# Computed variants of an antibody Fv against a peptidase inhibitor I78 family protein

The binder covered one continuous face of its target, a peptidase inhibitor I78 family protein from Halomonadaceae. That face combined a proline-rich loop near the start of the chain, the exposed side of a helix, and strands and loops rich in acidic residues. The binder was an antibody Fv, a paired heavy-chain and light-chain variable domain that meets its target through loops called CDRs.

Target sequence: MPDSNPPHEPAPKPPQVDESEDACGARHVQDRIGRDYDEALGESIQRESGAATLRVIRPGHAYTMEYRGDRINVHIDEGDTITDIGCG

Starting Fv, heavy-chain and light-chain: VH: DVQLQQSGAELVRPGASVKLSCKASGYYVTGRYIHWVKQTPVHGLEWIGAIIINKGRTAYSQKFKGKATKTADKSSSTAYMELRSLTSEDSAVYYCTIVVYFLGMKVYWGQGTLVTVSS VL: DIVMTQSPKSMSMSVGERVTLSCKASENIGDALSWYQQKPEQSPKLLIYGASNRATGVPDRFTGSGSATDFTLTLSSVQAEDLADYYCGQIVGLPFTFGAGTKLELK

Predicted starting complex, target first:
Amino acid sequence: MPDSNPPHEPAPKPPQVDESEDACGARHVQDRIGRDYDEALGESIQRESGAATLRVIRPGHAYTMEYRGDRINVHIDEGDTITDIGCG
Amino acid sequence: DVQLQQSGAELVRPGASVKLSCKASGYYVTGRYIHWVKQTPVHGLEWIGAIIINKGRTAYSQKFKGKATKTADKSSSTAYMELRSLTSEDSAVYYCTIVVYFLGMKVYWGQGTLVTVSS
Amino acid sequence: DIVMTQSPKSMSMSVGERVTLSCKASENIGDALSWYQQKPEQSPKLLIYGASNRATGVPDRFTGSGSATDFTLTLSSVQAEDLADYYCGQIVGLPFTFGAGTKLELK
Repeated sequence: MPDSNPPHEPAPKPPQVDESEDACGARHVQDRIGRDYDEALGESIQRESGAATLRVIRPGHAYTMEYRGDRINVHIDEGDTITDIGCG
Repeated sequence: DVQLQQSGAELVRPGASVKLSCKASGYYVTGRYIHWVKQTPVHGLEWIGAIIINKGRTAYSQKFKGKATKTADKSSSTAYMELRSLTSEDSAVYYCTIVVYFLGMKVYWGQGTLVTVSS
Repeated sequence: DIVMTQSPKSMSMSVGERVTLSCKASENIGDALSWYQQKPEQSPKLLIYGASNRATGVPDRFTGSGSATDFTLTLSSVQAEDLADYYCGQIVGLPFTFGAGTKLELK
């Protein structure tokens, strides 16, 4: 079996990244994955991440995939569950 | 990183069922959709559906809705897909995959499970 | 369903040649096209996402371009390790759909 045991720290845990690589601050808000999205949560995500802009990515909608390092993308499913948060 | 470990190859008879597994490990895997993809020489890559382990929420391609059932086990971080009423058209390599959007897009694939349906 | 059409089905190349692969979507998908590489007995590997963004670790000889419905993958100088099947795919609409692939072979 691949080793899937978490370390002593709580899982899930954000990846270790250089601050310059995570310009939108996504590492600060990874604990929001799995929560139900609403506008108040979005404002909290943008504030705590420090991202210049926030974009919500919905299934079935087209969005430019031009990479913007200072934009935080909040991915949600059809049930409004946050499934990922990242820069782009 | 994310790793996906799939169950071993299956040799089964027509009319039987098979349950495939995909054990996920790594960063936030249980909160993301795990997708299932079928690959055959005739049809190429076909998306079957997906499941979020933590919530059990599923999505299915209409083509596979009566063929495939997806379940999950939170405690082992494992997604399952059961294929029922097998025919030779179900012989394929089945992949599980996760898409991650942390810094850009990454796609992680399991190693694939070969299912062979023969009489 | 969004139909993805790839051409050519196969091509034979010498190392060092420039290769261009085509992928057409049956409806406008913006720039939300991915390219995958698959070697025999291996899982697919993401090369390009968002039509033109290289995935981590992908050499810069791979270049993606296009938008809306017409997309290309270009290898500026094919290497022996690039011989594989190449697929395009979209994950904008459900179901996710893929092209039938282009096989790249050594002459």

Residues are numbered sequentially along each chain shown, not by an antibody scheme. All structures and binding outcomes here were computed, not measured in the laboratory.

In the starting model, heavy-chain CDR-H1 and CDR-H3 met the proline-rich loop and the helix. Heavy-chain Arg32, Lys55 and Arg57 formed salt bridges with target Asp84, Asp36 and Asp77. The light-chain lay over the target's 60–65 loop. Each variant below is compared with the parent, meaning the best-ranked design up to that point.

1. The first variant joined heavy-chain R32G + light-chain D31E + light-chain L94M, and its predicted binding was unchanged, so the parent was kept. In CDR-H1, Gly32 gave up the salt bridge with target Asp84. In CDR-L1, Glu31 still hydrogen-bonded to the backbone of target Met65 and gained a backbone pairing with Tyr63, though it sat near the like-charged Glu66. Light-chain Met94, in CDR-L3, made no lasting contact. Gains and losses may have offset one another.

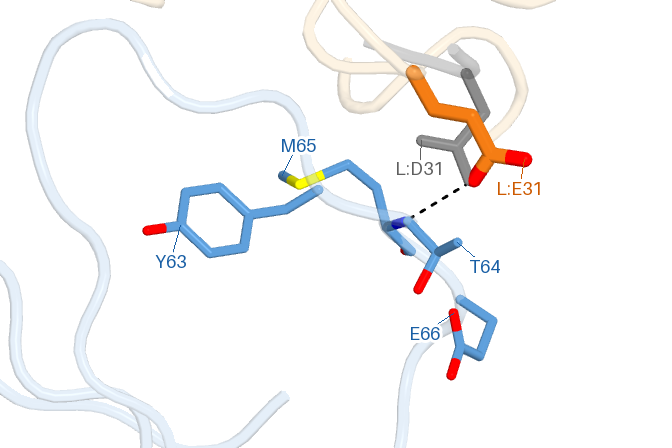
Light-chain D31E with target residues Tyr63, Thr64, Met65 and Glu66; the old side chain is gray, the new one orange and the target blue. In every panel, a dashed line is a polar contact in that particular model; a bond that most other predictions lack is treated as absent in the text.

2. Heavy-chain Y101Q + light-chain N53I came out level with the parent in the prediction and was not carried forward. Tyr101, in CDR-H3, had lain against target His75 and Asp84; Gln101 kept His75 and the backbone hydrogen bond to Asp84, but lost the backbone pairing with Gly86. In CDR-L2, Ile53 only grazed target Met65, whose backbone Asn53 had hydrogen-bonded. Heavy-chain Tyr28 gained a hydrogen bond to the backbone of target Pro12, perhaps a partial compensation.

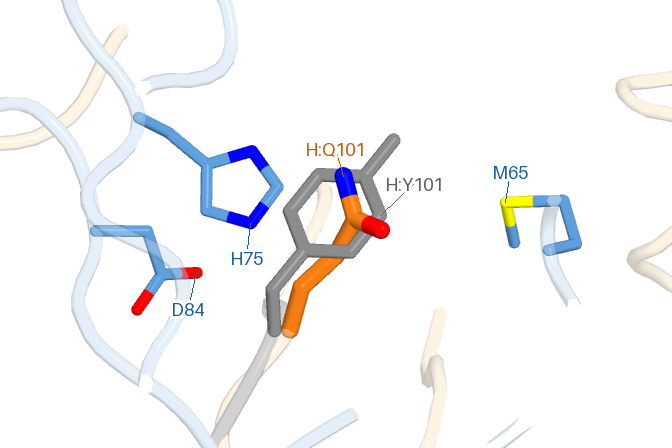
Heavy-chain Y101Q with target residues Met65, His75 and Asp84.

3. Heavy-chain K55E + heavy-chain V99K + light-chain V92R was far less likely to bind, by the model, and the parent stood. No reliable placement was obtained, so the new contacts are unknown. In the parent, Lys55 of CDR-H2 bridged to target Asp36 and hydrogen-bonded to Thr81, Val99 of CDR-H3 skimmed Asp84, and light-chain Val92 of CDR-L3 paired through its backbone with Gly60. Glu55 would have set a negative charge near Asp36, a plausible contributor, but the three replacements were not separated.

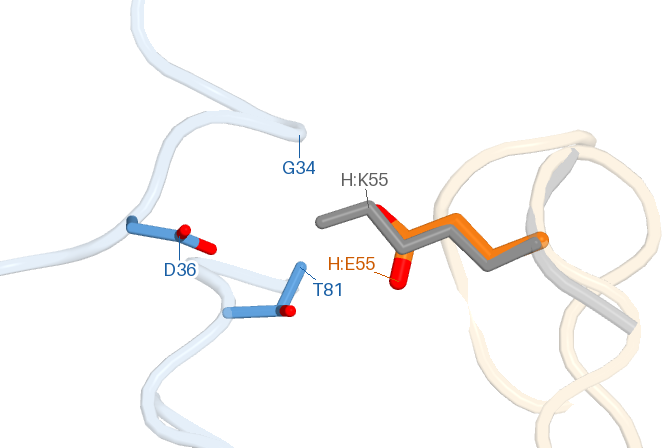
Heavy-chain K55E, laid onto the earlier design's pose, with target residues Gly34, Asp36 and Thr81.

4. Three heavy-chain replacements, Y28F + Y101H + L103T, underperformed the parent in silico by a wide margin and were dropped. Again the model could not place the variant reliably. Parent Tyr28, in CDR-H1, had rested on target Pro12, Gln30 and Ile33, while Leu103, in CDR-H3, had covered Glu21, Asp22 and Cys87. Threonine is smaller and more polar than leucine, so it may have covered that patch poorly; the blame cannot be assigned to one position.

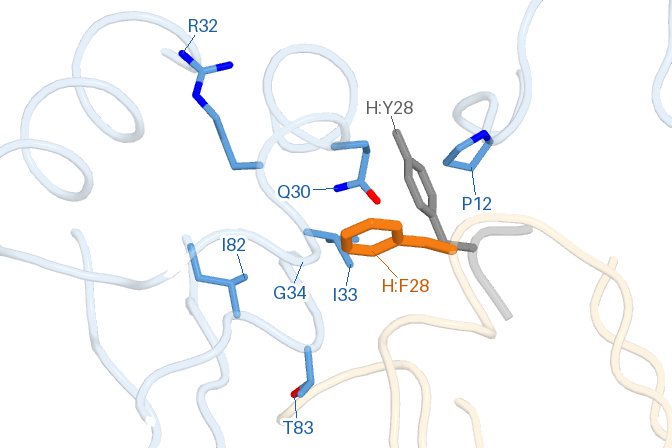
Heavy-chain Y28F, laid onto the earlier design's pose, with target residues Pro12, Gln30, Arg32, Ile33, Gly34, Ile82 and Thr83.

5. With heavy-chain Y27I + Y101W, predicted binding was improved, and both replacements entered the new parent. In CDR-H1, Ile27 lost Tyr27's contacts with target Lys13, Pro14, Pro15 and Gln30. In CDR-H3, Trp101 kept His75, Asp84 and the backbone hydrogen bond to Asp84, and also reached Met65, though the backbone pairing with Gly86 was gone. Tryptophan's larger aromatic surface probably helped it reach Met65, but the pair was tested only together.

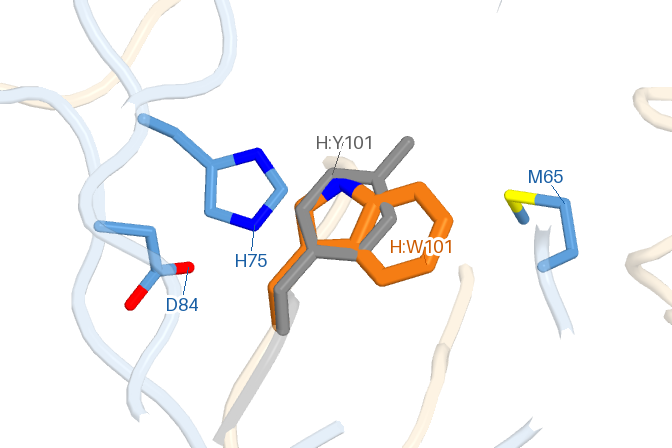
Heavy-chain Y101W with target residues Met65, His75 and Asp84.

6. Heavy-chain I52L + heavy-chain F102W + light-chain N53H ranked lower than the parent, which was retained. Leu52, in CDR-H2, still touched target Thr81, and light-chain His53 still hydrogen-bonded to the backbone of Met65. Trp102, in CDR-H3, kept all of Phe102's contacts and added Pro14 and Asp22. The only recorded loss was heavy-chain Tyr28's hydrogen bond to the backbone of Pro10. These contacts do not readily explain the drop.

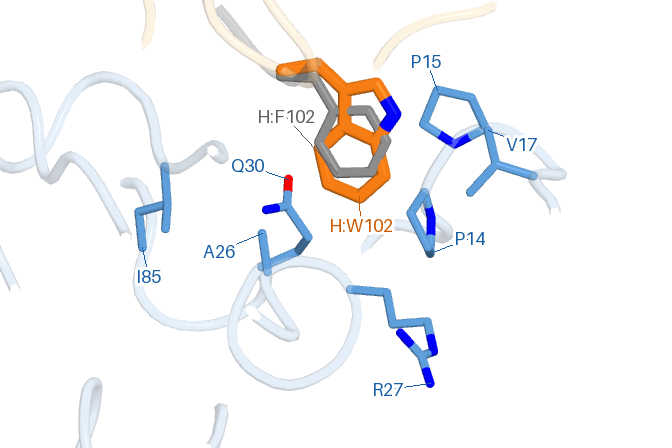
Heavy-chain F102W with target residues Pro14, Pro15, Val17, Ala26, Arg27, Gln30 and Ile85.

7. The heavy-chain variant Y28Q + R57H + F102W had strongly reduced predicted binding, and none of it was carried forward. Gln28 lost Tyr28's contacts with target Glu9 and Pro12 and its hydrogen bond to the backbone of Pro10. In CDR-H2, His57 merely brushed Asp77, where Arg57 had formed a salt bridge. Trp102 this time lost Pro15 and Val17. Histidine's weaker positive charge could account for part of the fall.

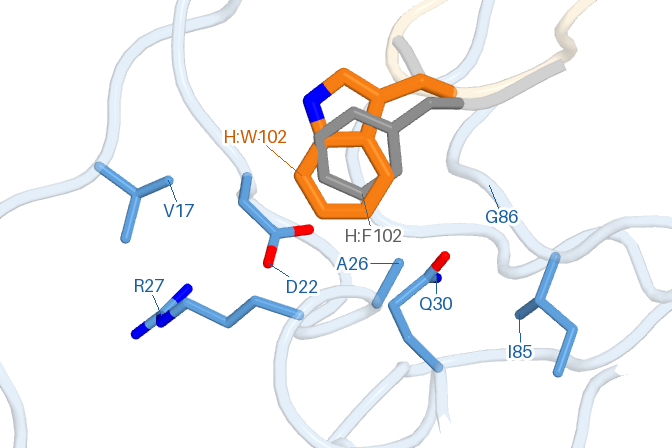
Heavy-chain F102W with target residues Val17, Asp22, Ala26, Arg27, Gln30, Ile85 and Gly86.

8. Heavy-chain I52L + R57Y + F102H fell far behind the parent in the prediction, leaving the parent in place. The variant had no dependable modelled position. Parent Arg57 had bridged to target Asp77 and hydrogen-bonded to Thr81, and Phe102 had lain across Pro15, Val17, Ala26, Arg27 and Gln30. Uncharged Tyr57 could not have replaced the salt bridge, a likely though unisolated handicap.

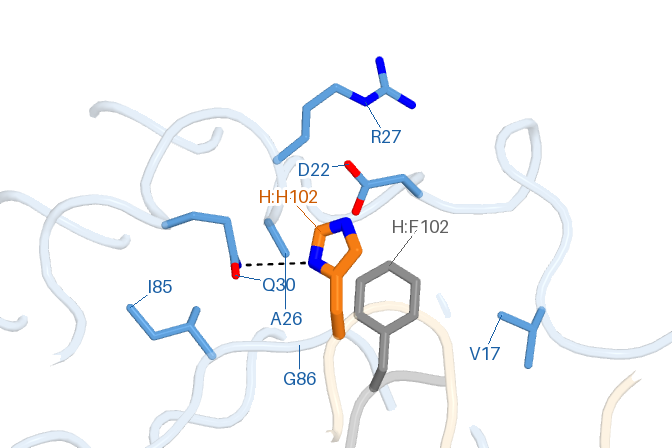
Heavy-chain F102H with target residues Val17, Asp22, Ala26, Arg27, Gln30, Ile85 and Gly86.

9. For heavy-chain R32Q + Y33M + N54Q, the model saw no real difference from the parent, which remained. In CDR-H1, Gln32 lost the salt bridge with target Asp84, and Met33 lost Tyr33's hydrogen bond to Asp77 while still covering Asp77 and Thr83. In CDR-H2, Gln54 gained a hydrogen bond to the backbone of Gly34, which Asn54 had only skimmed. This new polar contact may have balanced some of the losses.

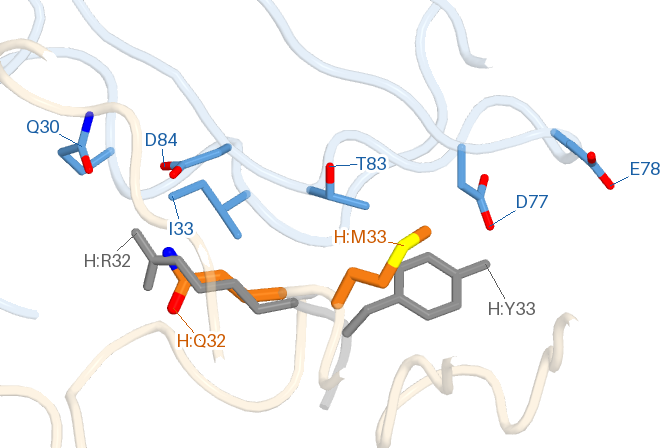
Heavy-chain Y33M and R32Q with target residues Gln30, Ile33, Asp77, Glu78, Thr83 and Asp84.

10. Heavy-chain G31Y + F102P was much less likely to bind, by the model, than the parent, and was discarded. No trustworthy pose emerged. Gly31, in CDR-H1, had lightly touched target Ile33, Gly34, Ile82 and Thr83, while Phe102 had spanned the loop and helix. Proline lacks phenylalanine's aromatic ring and probably could not cover the same surface, although the bulky Tyr31 may also have mattered.

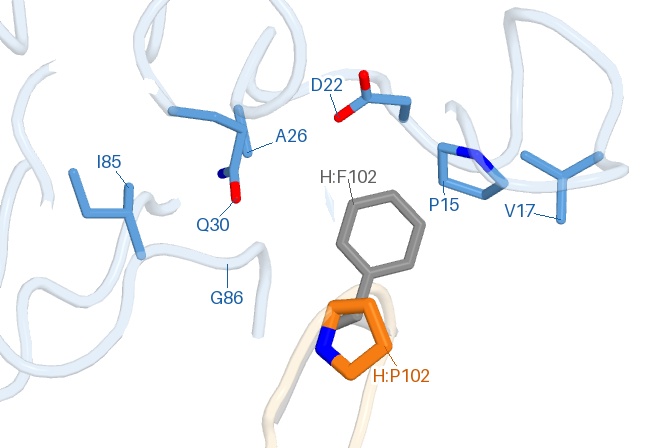
Heavy-chain F102P with target residues Pro15, Val17, Asp22, Ala26, Gln30, Ile85 and Gly86.

11. Heavy-chain F102V + L103D, two neighbors in CDR-H3, ranked far lower than the parent and was not kept. The model offered no secure placement. Valine is smaller than phenylalanine and not aromatic; aspartate put a charge where oily Leu103 had lain against target Glu21, Asp22 and Cys87. That loss of greasy surface is a reasonable suspect, but the two changes cannot be told apart.

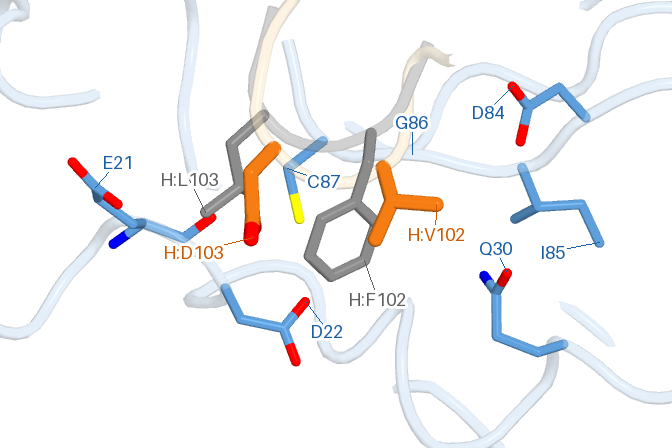
Heavy-chain F102V and L103D with target residues Glu21, Asp22, Gln30, Asp84, Ile85, Gly86 and Cys87.

12. Heavy-chain N54V + light-chain D31E + light-chain A32Q outperformed the parent in silico, and all three became part of the new parent. Val54 grazed target Gly34 much as Asn54 had. In CDR-L1, Glu31 added a backbone pairing with Tyr63 while keeping Thr64 and Met65, again near like-charged Glu66. Gln32 hydrogen-bonded to the backbone of Tyr63 and lay against Tyr63 and Met65, which Ala32 had scarcely met. Glutamine's longer, polar side chain plausibly contributed.

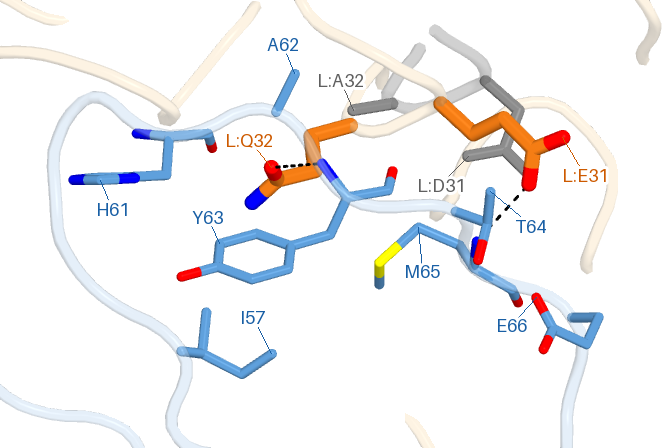
Light-chain D31E and A32Q with target residues Ile57, His61, Ala62, Tyr63, Thr64, Met65 and Glu66.

13. Heavy-chain I27Y + F102Y came out behind the parent in the prediction, so Ile27 and Phe102 stayed. Tyr27 regained target Lys13, Pro14, Pro15 and Gln30, including a hydrogen bond to Gln30. Tyr102 hydrogen-bonded to Asp22 but lost Val17 and Arg27, and heavy-chain Lys74 lost contact with Glu9. The contacts give no clear reason for the decline.

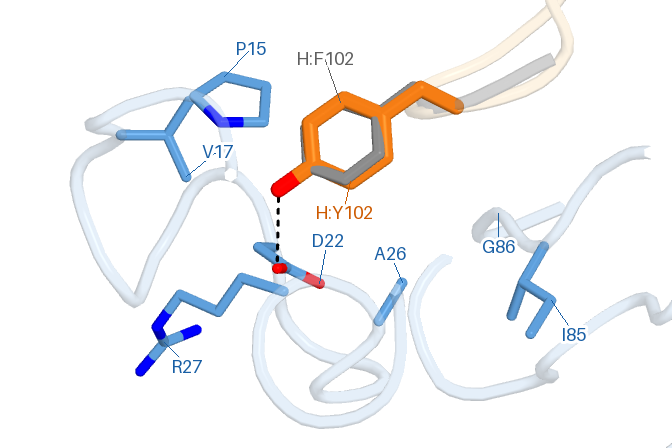
Heavy-chain F102Y with target residues Pro15, Val17, Asp22, Ala26, Arg27, Ile85 and Gly86.

14. Heavy-chain Y33V + R57E + L103R had greatly reduced predicted binding, and the parent was unchanged. Its position on the target could not be modelled with confidence. Arg57 had bridged to target Asp77; Glu57 would have brought like charge there instead, a probable penalty. Val33 and Arg103 also replaced residues with established contacts, so the cause remains shared.

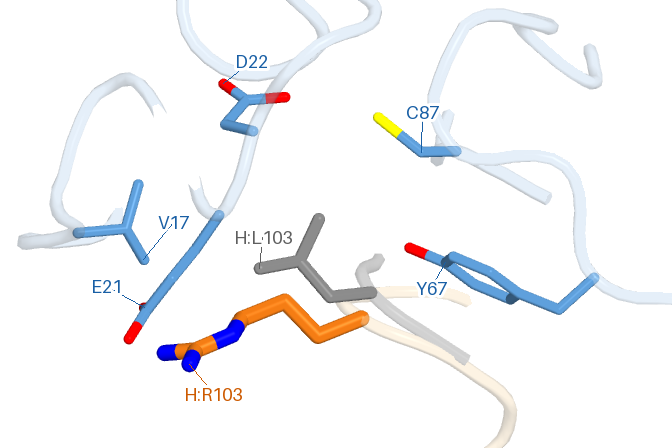
Heavy-chain L103R, laid onto the earlier design's pose, with target residues Val17, Glu21, Asp22, Tyr67 and Cys87.

15. Heavy-chain K55T + heavy-chain W101Y + light-chain N28Y was less likely to bind than the parent, by the model, and was set aside. Thr55 lost both the salt bridge with target Asp36 and the contact with Thr81. Tyr101 kept His75 and Asp84 but no longer reached Met65. Light-chain Tyr28, in CDR-L1, settled against Ala62. The missing positive charge at position 55 may have weighed most, though this was not isolated.

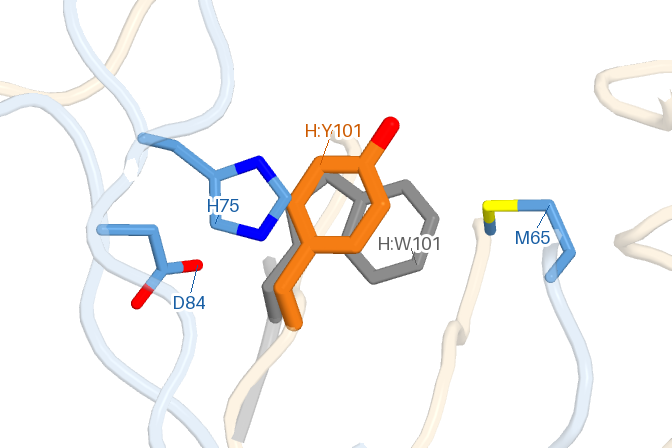
Heavy-chain W101Y with target residues Met65, His75 and Asp84.

16. Heavy-chain R57Y + light-chain N53I underperformed the parent in silico and was rejected. Tyr57 only skimmed target Asp77 and Thr81, losing Arg57's salt bridge and hydrogen bond. Light-chain Ile53 lay against Met65 but lost the hydrogen bond to its backbone. Heavy-chain Lys55 gained hydrogen bonds to Thr81 and the backbone of Gly34, evidently not enough to offset the change. Loss of charge opposite Asp77 is the simplest inference.

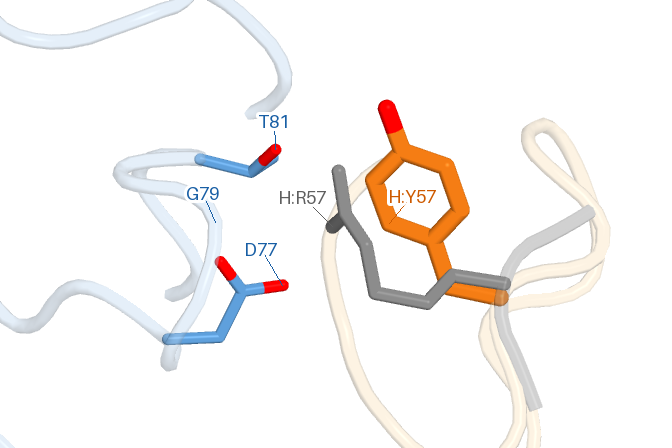
Heavy-chain R57Y with target residues Asp77, Gly79 and Thr81.

17. Heavy-chain V100N + heavy-chain F102Y + light-chain V92I ranked higher than the parent, and all three were adopted. In CDR-H3, Asn100 still just touched target Asp84, while Tyr102 kept Phe102's contacts and added Asp22, with a hydrogen bond. In CDR-L3, Ile92 kept its backbone pairing with Gly60 and extended to His61 and Ala62. Tyrosine's added polarity beside Asp22 and isoleucine's extra bulk may both have helped.

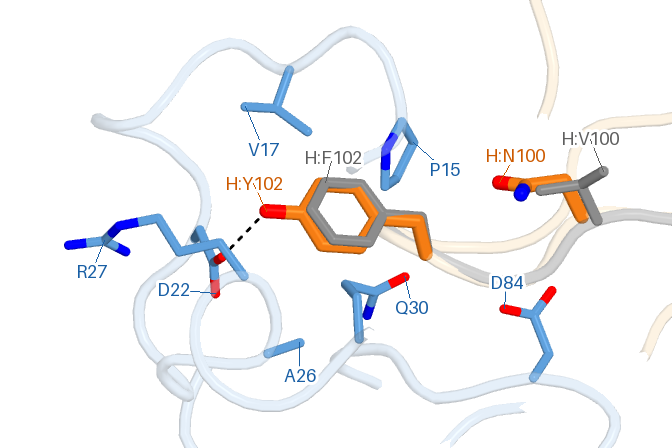
Heavy-chain F102Y and V100N with target residues Pro15, Val17, Asp22, Ala26, Arg27, Gln30 and Asp84.

18. Heavy-chain T30F + light-chain G50V showed reduced predicted binding, and the parent was retained. Phe30, in CDR-H1, touched target Glu9 only marginally, and Val50, in CDR-L2, lay against Met65. Meanwhile heavy-chain Trp101 lost Met65, light-chain Glu31 lost its hydrogen bond to the Met65 backbone, and heavy-chain Tyr28 lost its bond to the Pro10 backbone. The added bulk may have disturbed these neighbors.

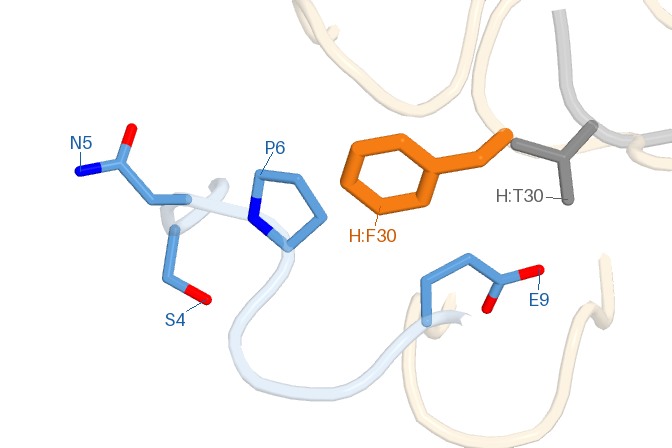
Heavy-chain T30F with target residues Ser4, Asn5, Pro6 and Glu9.

The variant from paragraph 17 was the overall best, ranking far above the starting design in the prediction. It carried heavy-chain Y27I + N54V + V100N + Y101W + F102Y and light-chain D31E + A32Q + V92I.

Final Fv, heavy-chain and light-chain: VH: DVQLQQSGAELVRPGASVKLSCKASGIYVTGRYIHWVKQTPVHGLEWIGAIIIVKGRTAYSQKFKGKATKTADKSSSTAYMELRSLTSEDSAVYYCTIVNWYLGMKVYWGQGTLVTVSS VL: DIVMTQSPKSMSMSVGERVTLSCKASENIGEQLSWYQQKPEQSPKLLIYGASNRATGVPDRFTGSGSATDFTLTLSSVQAEDLADYYCGQIIGLPFTFGAGTKLELK

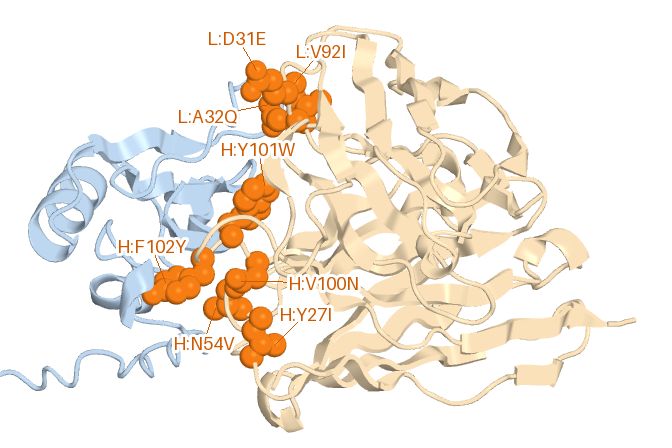
The whole final complex, with the target pale blue, the binder pale orange and the side chains that differ from the start shown as orange spheres.

What this target wants from a binder, as far as the predictions go, was clearest along its acidic side. They favored a positive charge at heavy-chain 57, facing Asp77: His, Tyr and Glu all ranked lower there, always with other replacements. Lys55, facing Asp36, followed the same pattern against Glu and Thr. The Arg32 salt bridge with Asp84 appeared less critical, since variants with Gly or Gln held level.

In CDR-H3, the predictions favored Phe or Tyr at 102, against the proline-rich loop and helix. Tyr succeeded in one combination and failed in another, while Trp, His, Pro and Val all appeared in lower-ranked variants. Leu103 suited the patch around Cys87 better than Thr, Asp or Arg, again only in combinations. Trp101 was favored for reaching Met65, and Tyr28 was worth keeping in CDR-H1.

On the light-chain, the favored set was Glu31 and Gln32 along Tyr63 to Met65, with Ile92 over Gly60 to Ala62. Asn53 was the safer choice, as Ile there was neutral once and lower-ranked once. The main things to avoid were acidic residues facing Asp36 or Asp77, polar or charged replacements of Leu103, and non-aromatic residues at 102. More contacts did not guarantee a better prediction, as Trp102 and the return of Tyr27 showed.